Side-chain swaps in a nanobody against a KTSC domain-containing protein

A phenylalanine on one of the target's helices was the landmark of this site, its ring surrounded by binder side chains. The target was a KTSC domain-containing protein from Microbacteriaceae, possibly just one domain of it, and the binder was a 126-residue nanobody. All structures and binding changes described here were predicted by computation, and none was measured.

Target sequence: MTRSDRRAHDGCVPWIDVLDSTTIDAVRYDAARGLLDIRFTSEQVYRYERVPEFVFRALLRADSKGRYFNDVIRDGYDYEEVG

Starting nanobody: QVQLVESGGGLVQPGGSLRLSCAASGFTISSSDFGWVGWFRQAPGQGLEAVAAIIITVGTTYYADSVKGRFTISRDNSKNTLYLQMNSLRAEDTAVYYCAAKRLDRDRRGRAKEYWGQGTLVTVSS

Co-folded model of the target and the binder:
Amino acid sequence: MTRSDRRAHDGCVPWIDVLDSTTIDAVRYDAARGLLDIRFTSEQVYRYERVPEFVFRALLRADSKGRYFNDVIRDGYDYEEVG
Amino acid sequence: QVQLVESGGGLVQPGGSLRLSCAASGFTISSSDFGWVGWFRQAPGQGLEAVAAIIITVGTTYYADSVKGRFTISRDNSKNTLYLQMNSLRAEDTAVYYCAAKRLDRDRRGRAKEYWGQGTLVTVSS
């Protein structure tokens, strides 16, 4: 698998803009791989691994997405910075 | 020493009902040290499917589309037990059902873990 193949694969999942958060700018979720990407308002992008789809869906419905991230995601899943 | 022990599985006819229980020990089922607690299932030759879960800190619930309206997840904090009420059972609900919980790594000591029970078999057959 080449670098361009990986880049094209990552581009298949569209970003969802988060308009109601001061800390999270956008999210995207790859259900087949269990990968949740979060772009923060600082412009950093973090990839969280082995995230169940129901955890992602609860993030989308949360009243405070920043608080939900801190309470449920930040401390529960391995991650890497990807952008 | 977190432990989860499922019970209540068995043989039931289509259209019937069962209630699964998951007794938790080593943690309190409502503890904010855990991100979620829930039920998963695995049918023969299939992967694991999340059936229902509670996001503990916010109290919201999740249900798979295939079970919405038929299954209800609940907990009894006084008994430290998670339940799955399964109504209107169908043959496709036949599976081993697992209780699971996600412990969070709030103090950053590398302690995030998923804990799983041993499973309880539910067979829906005439």

Numbering ran sequentially along each chain, with no antibody scheme applied. At the start, target Phe54 lay against the binder's Trp36 from CDR1, Ala53, Ile55 and Tyr62 from CDR2, and Phe40 and Ala50 from the framework. The third binding loop, CDR3, met a more polar stretch running from target Asp71 to Tyr77. Each round tested a swap in the working design, meaning the best variant up to that point.

Round 1. When W36Y was introduced into the starting design, predicted binding declined sharply. The binder's Trp36 had rested against target Phe54 and formed a hydrogen bond with target Tyr77, whereas the variant could not be placed reliably on the target. Tyrosine is also aromatic and can donate a hydrogen bond, but its smaller ring and differently placed donor probably could not do both jobs here. Trp36 stayed.

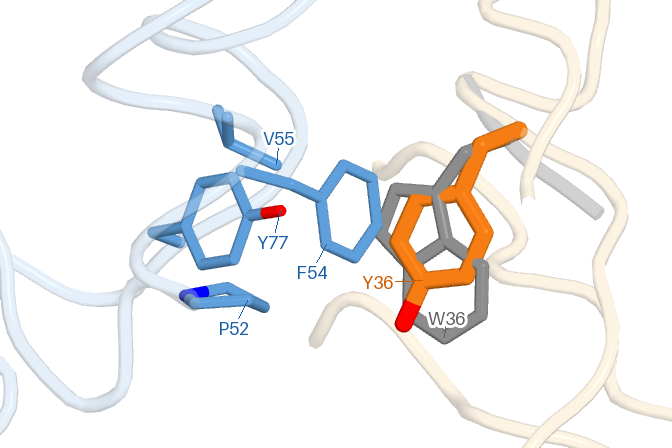
W36Y beside target Pro52, Phe54, Val55 and Tyr77, with the old side chain in gray, the new one in orange and the target's residues in blue. Only one of the repeated predictions is pictured each time, with dashes for its possible hydrogen bonds; the discussion ignores those that don't recur across predictions.

Round 2. R108Y on the target: a probable improvement in modelled binding. In CDR3, Arg108 had formed a salt bridge with target Asp75 but also sat near the like charge of target Arg74. Tyr108 made no lasting contact, so relief of that repulsion may have helped. The loop also rearranged: binder Arg106 exchanged its hydrogen bond to the backbone of target Asp71 for bonds to the backbone of Arg74 and Tyr77, while binder Leu104 and Asp105 let go of target Asp75. The swap entered the working design.

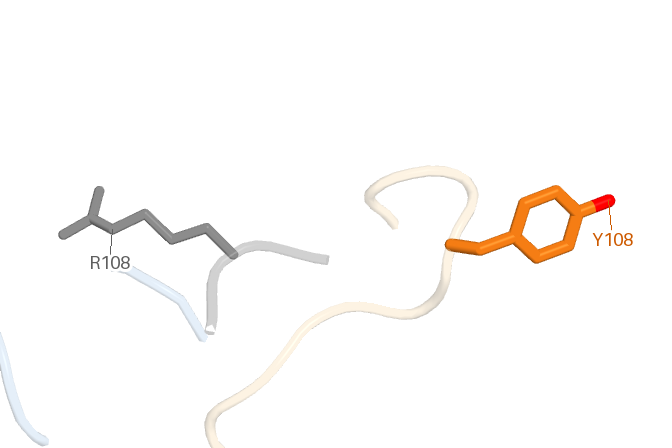
R108Y, with the old binder laid onto the new pose and no target residue near enough to draw.

Round 3. Introducing Y62L was predicted to lower binding greatly. Tyr62 in CDR2 had formed part of the wall around target Phe54, and with leucine no dependable complex emerged. Being hydrophobic was apparently not enough, perhaps because leucine branches close to the backbone and met the ring with the wrong shape. The swap was dropped.

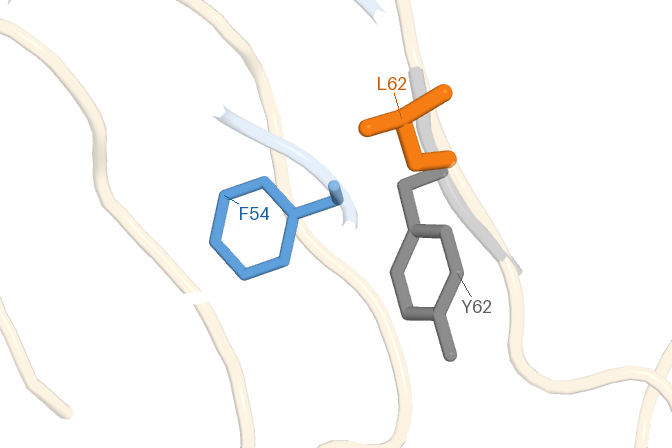
Y62L next to target Phe54.

Round 4. All told, the E114Y variant was expected to bind far more weakly. Glu114 in CDR3 had made a salt bridge with target Arg50, and the variant had no trustworthy binding position. The swap both removed a negative charge and added a bulky ring, so the loss could not be pinned on the salt bridge itself. Glu114 was retained.

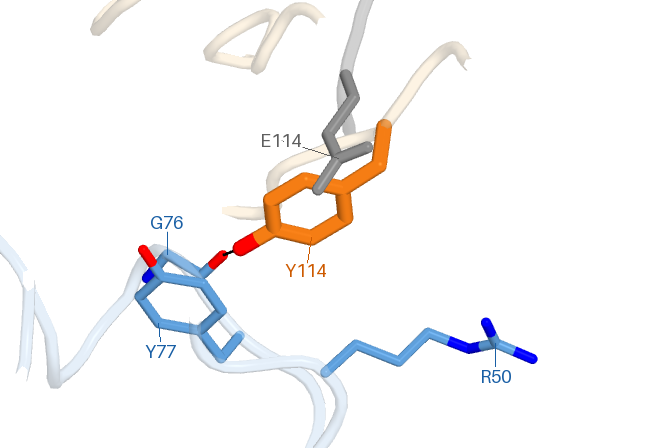
E114Y with target Arg50, Gly76 and Tyr77.

Round 5. When I55W was made in the working design, computed binding fell steeply. Ile55 in CDR2 had sat against target Phe54, while the tryptophan version found no convincing fit. A large, rigid double ring probably needed more room than this closely packed part of the interface offered. The working design kept isoleucine.

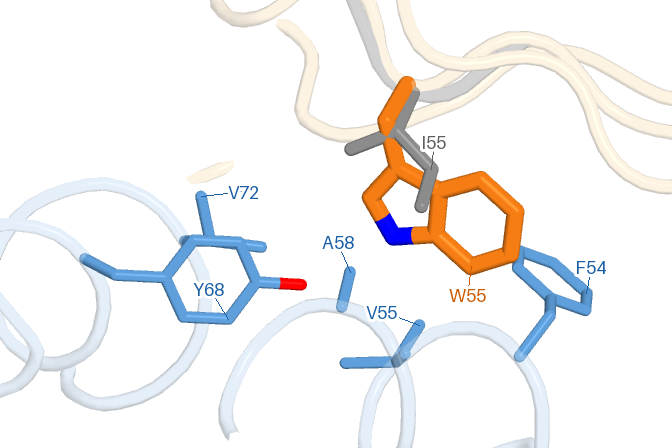
I55W among target Phe54, Val55, Ala58, Tyr68 and Val72.

Round 6. W36M on the target: a probable impairment, predicted to be large. In the working design, Trp36 touched target Pro52 as well as Phe54 and still bonded to Tyr77. With methionine, the binder's placement became uncertain. This flexible side chain preserved hydrophobic character but offered neither a broad flat face nor a hydrogen-bond donor, which may explain the loss. It was not carried forward.

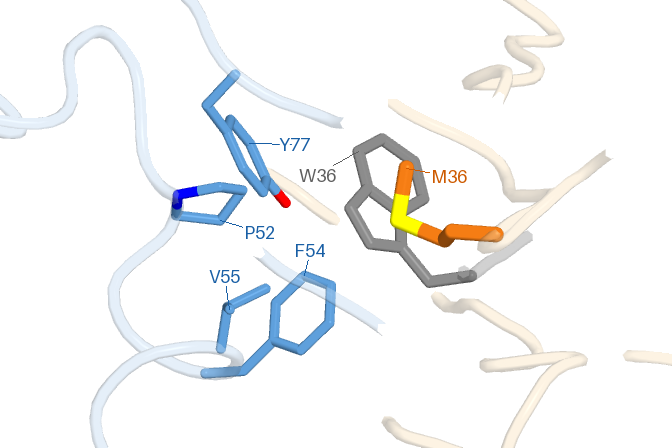
W36M with target Pro52, Phe54, Val55 and Tyr77.

Round 7. Introducing T57A was predicted to raise binding. Thr57 in CDR2 had only grazed target Asp71 and Val72, and alanine did the same. The differences lay elsewhere: binder Ile55 gained contact with target Val72, and the salt bridge from binder Glu114 to target Arg50 disappeared, suggesting that it was dispensable. Trimming the branched threonine may have let CDR2 settle more snugly against the helix. Ala57 joined Tyr108 in the working design.

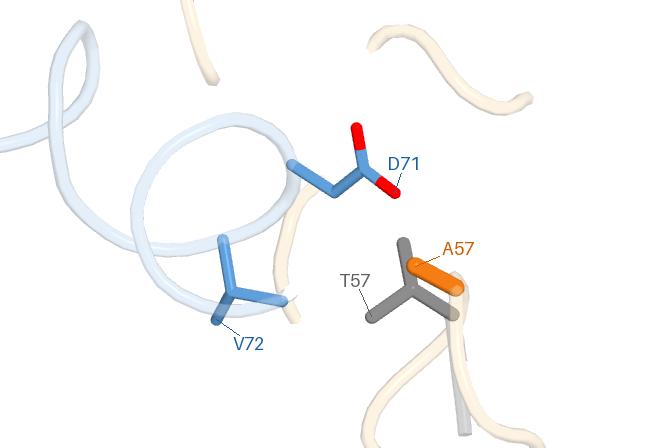
T57A beside target Asp71 and Val72.

Round 8. All told, the R106Y variant bound more weakly in the prediction. Arg106 in CDR3 had bonded to the backbone of target Arg74 and Tyr77, paired with Asp78 and leaned on Tyr79. Tyrosine simply lay against target Asp75. Binder Leu104 and Asp105 returned to that aspartate, but Leu104 left target Val72, and binder Ala112 lost target Tyr77 and Asp78. The rigid ring may have suited this polar patch poorly, though lost contacts alone did not establish the cause. Arginine stayed.

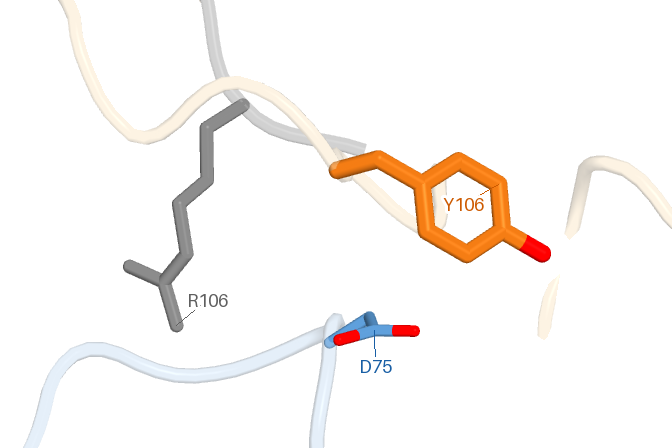
R106Y near target Asp75, with the old binder laid onto the new pose.

Round 9. When T28S was introduced, predicted binding held steady. Neither threonine nor serine at this CDR1 position kept up any contact with the target, so removing a methyl group presumably changed little at the interface. The working design was left as it was.

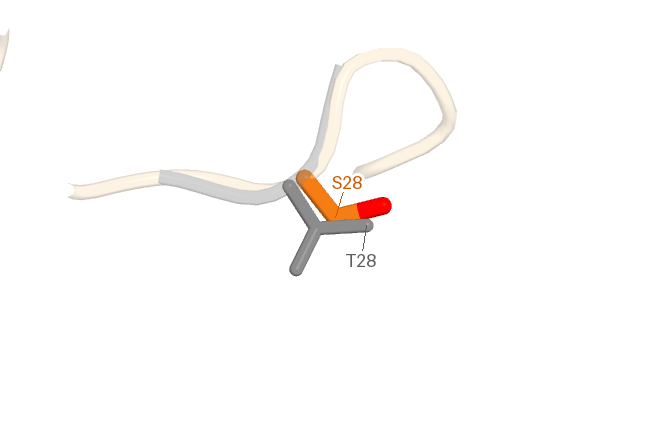
T28S, with no target residue close enough to be shown.

Round 10. W36I on the target: a probable and severe impairment of modelled binding. The contacts of binder Trp36 with target Pro52, Phe54 and Tyr77 gave way to a complex too uncertain to interpret. Isoleucine is compact and has no side-chain donor. Together with the tyrosine and methionine results, this suggested that the site needed tryptophan's particular combination of surface and hydrogen-bond geometry. The swap was set aside.

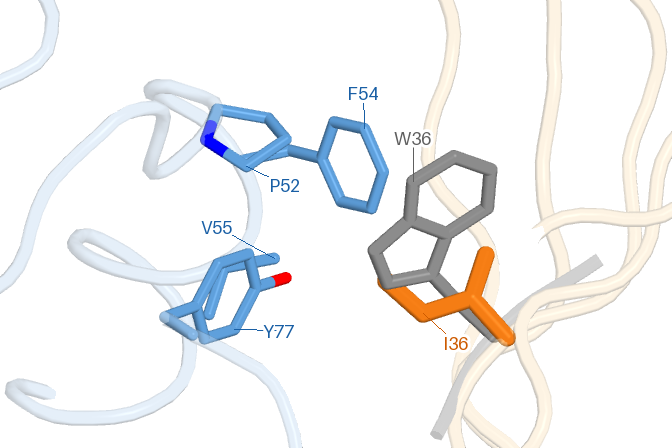
W36I alongside target Pro52, Phe54, Val55 and Tyr77.

Round 11. Introducing R106I was expected to leave binding about intact. Isoleucine gave up the arginine's hydrogen bonds and salt bridge and merely brushed target Asp75. The neighbouring CDR3 contacts shifted as they had with tyrosine, and binder Phe40 gained contact with target Phe54. Arginine's polar network therefore seemed replaceable in this design, and the contacts did not clearly explain why isoleucine fared better than tyrosine. With no gain on offer, Arg106 remained.

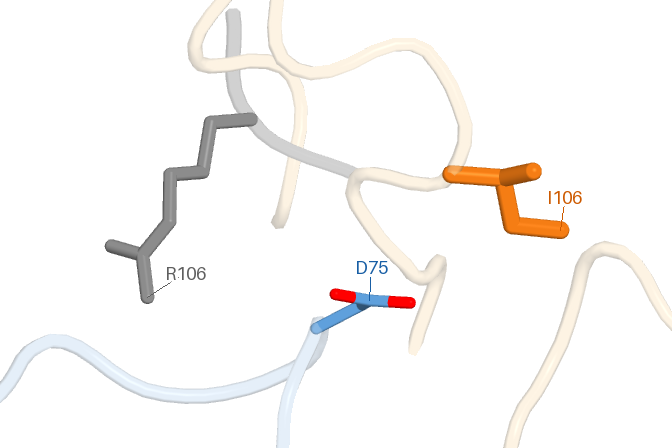
R106I near target Asp75, with the old binder laid onto the new pose.

Round 12. All told, the I55F variant was computed to bind far more weakly. Binder Ile55 by then touched both Phe54 and Val72 of the target, and phenylalanine yielded no credible bound arrangement. As with tryptophan, a flat ring probably crowded a space that suited a compact aliphatic side chain. Ile55 was kept.

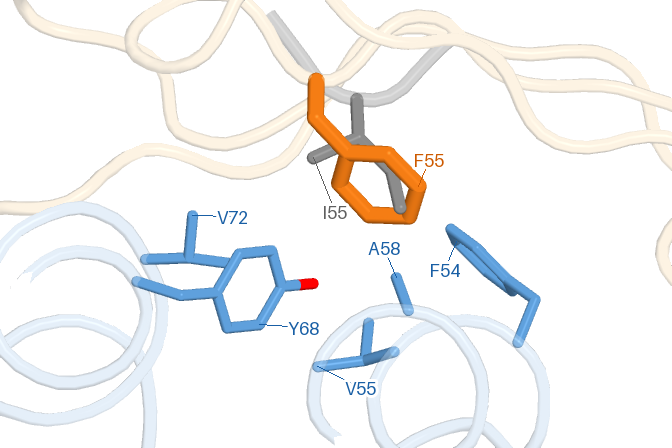
I55F among target Phe54, Val55, Ala58, Tyr68 and Val72.

Round 13. When V58W was put into the working design, modelled binding stayed much the same. Val58 in CDR2 had only skimmed target Tyr68. Tryptophan spread across target Ala62, Ser64, Arg67 and Tyr68 and formed a hydrogen bond with Asp71. The added contact brought no evident benefit, possibly because burying polar surface and fixing a large side chain in place carried costs of their own. Valine stayed.

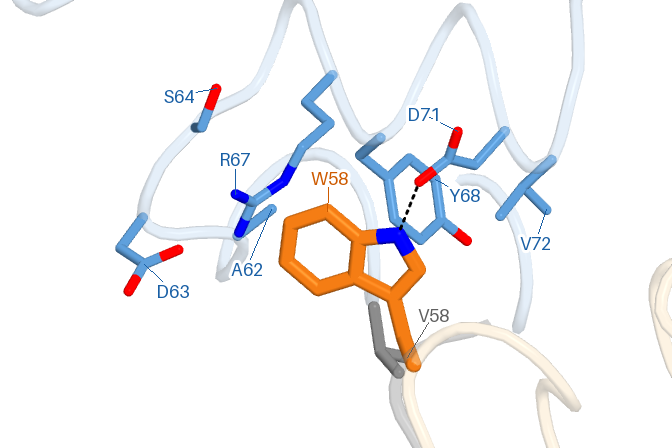
V58W with target residues including Ala62, Ser64, Arg67, Tyr68 and Asp71.

Round 14. Y108G on the target: a probable improvement, according to the prediction. Neither residue at this CDR3 position held a stable contact, so the effect was presumably indirect. Binder Phe40 gained target Phe54, binder Ile55 gained target Tyr68, and binder Leu104 moved from target Val72 to Asp75. Binder Arg106 released the backbone of target Arg74 and Tyr77. Glycine permits backbone angles that other residues resist, which may have let the loop sit more comfortably. Gly108 was carried forward with Ala57.

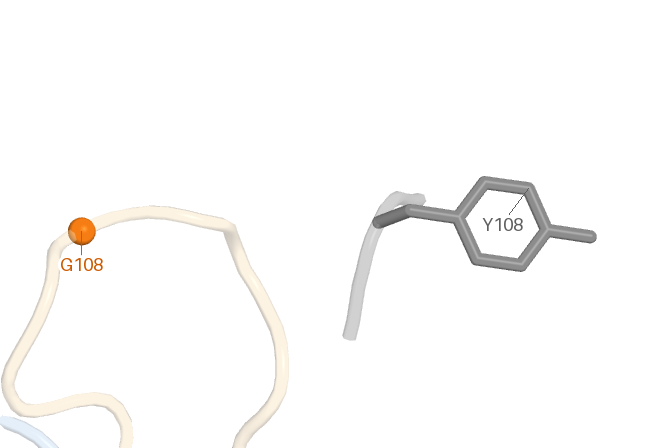
Y108G, with the old binder laid onto the new pose and no target residue within drawing range.

Round 15. Introducing A57S was predicted to leave binding essentially unchanged. Binder Ala57 had been resting on target Asp71, and serine made only glancing contact with Asp71 and Val72. Since serine matched alanine where threonine had trailed it, small size seemed to matter more than the presence of a hydroxyl. Alanine was retained.

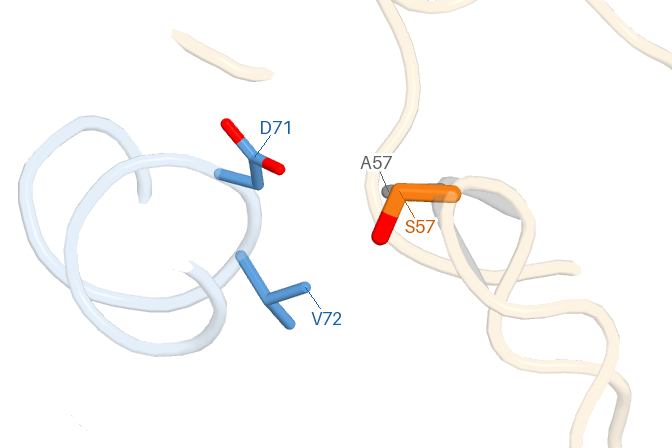
A57S beside target Asp71 and Val72.

Round 16. All told, the R106Y variant, this time made alongside Gly108, was expected to bind far more weakly. Here binder Arg106 had lain against target Asp71, bonded to its backbone and formed a salt bridge with Asp75. Tyrosine scarcely reached target Asp75. The penalty was greater than in round 8, perhaps because this arrangement of the loop relied more on a long, positive side chain meeting the two aspartates. The swap was rejected.

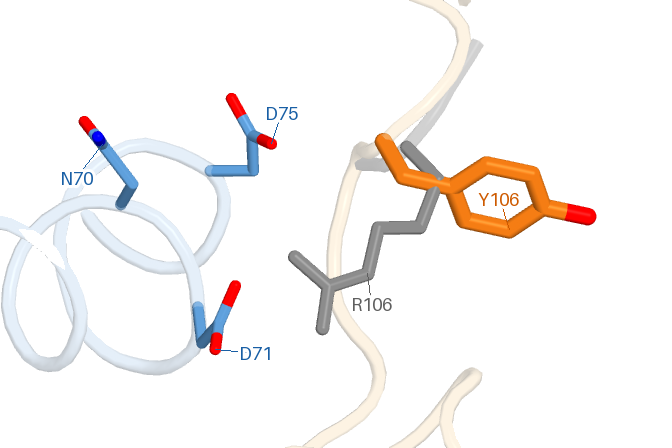
R106Y with target Asn70, Asp71 and Asp75.

Round 17. When Y62Q was introduced, computed binding held steady. Glutamine kept the tyrosine's contact with target Phe54 and added target Ala58, which binder Ile55 also reached. Target Arg57 gained a salt bridge with binder Asp65 but came near the like charge of binder Lys68, effects that may have cancelled. Position 62 thus appeared not to require a ring, and glutamine's longer reach or polar tip may have supplied what leucine lacked. Tyr62 stayed.

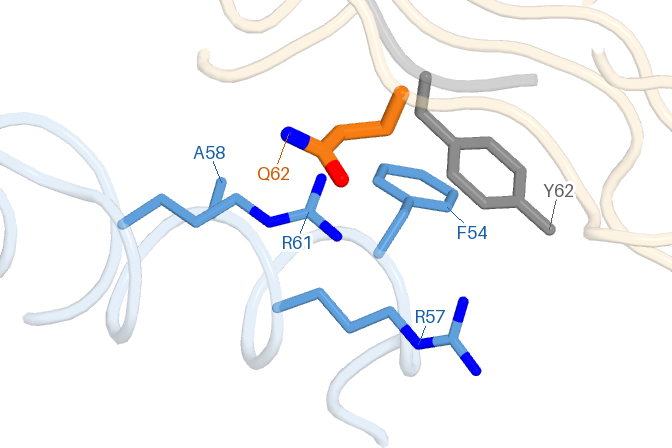
Y62Q with target Phe54, Arg57, Ala58 and Arg61.

The best design overall was the one from round 14, which differed from the start by T57A+R108G. It ranked far above the starting nanobody in predicted binding, and its interface was modelled with confidence.

Final nanobody: QVQLVESGGGLVQPGGSLRLSCAASGFTISSSDFGWVGWFRQAPGQGLEAVAAIIIAVGTTYYADSVKGRFTISRDNSKNTLYLQMNSLRAEDTAVYYCAAKRLDRDGRGRAKEYWGQGTLVTVSS

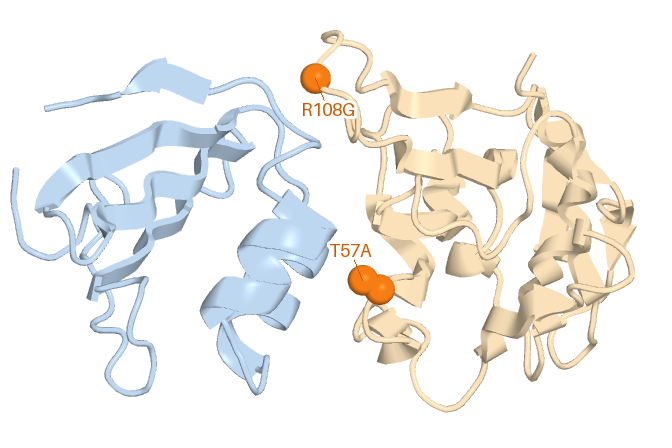
The whole final complex, with the target in pale blue, the binder in pale orange and the changed positions, T57A+R108G, as orange spheres.

Taken together, the predictions favored a close-fitting pocket around target Phe54, built from binder Trp36, Phe40, Ala50, Ala53, Ile55 and Tyr62. Among the residues tried, position 36 needed tryptophan, which also reached target Pro52 and Tyr77. Position 55 did best with compact isoleucine, spanning target Phe54, Tyr68 and Val72, and position 62 accepted tyrosine or glutamine. Nearby, a small alanine or serine suited binder position 57, while extra bulk at 58 earned nothing.

Along the polar stretch, the favored design placed binder Arg106 against target Asp71 and Asp75, although isoleucine had been tolerated there in an earlier background. Binder Leu104 and the backbone of Asp105 also held target Asp75, and binder Lys102 and Ala112 met target Gly76, but no swap tested those positions. Binder position 108 did best as glycine, making no steady contact. The predictions argued against replacing the binder's Trp36, and against aromatic rings at 55, leucine at 62, tyrosine at 106 or 114, and an arginine at 108 close to target Arg74.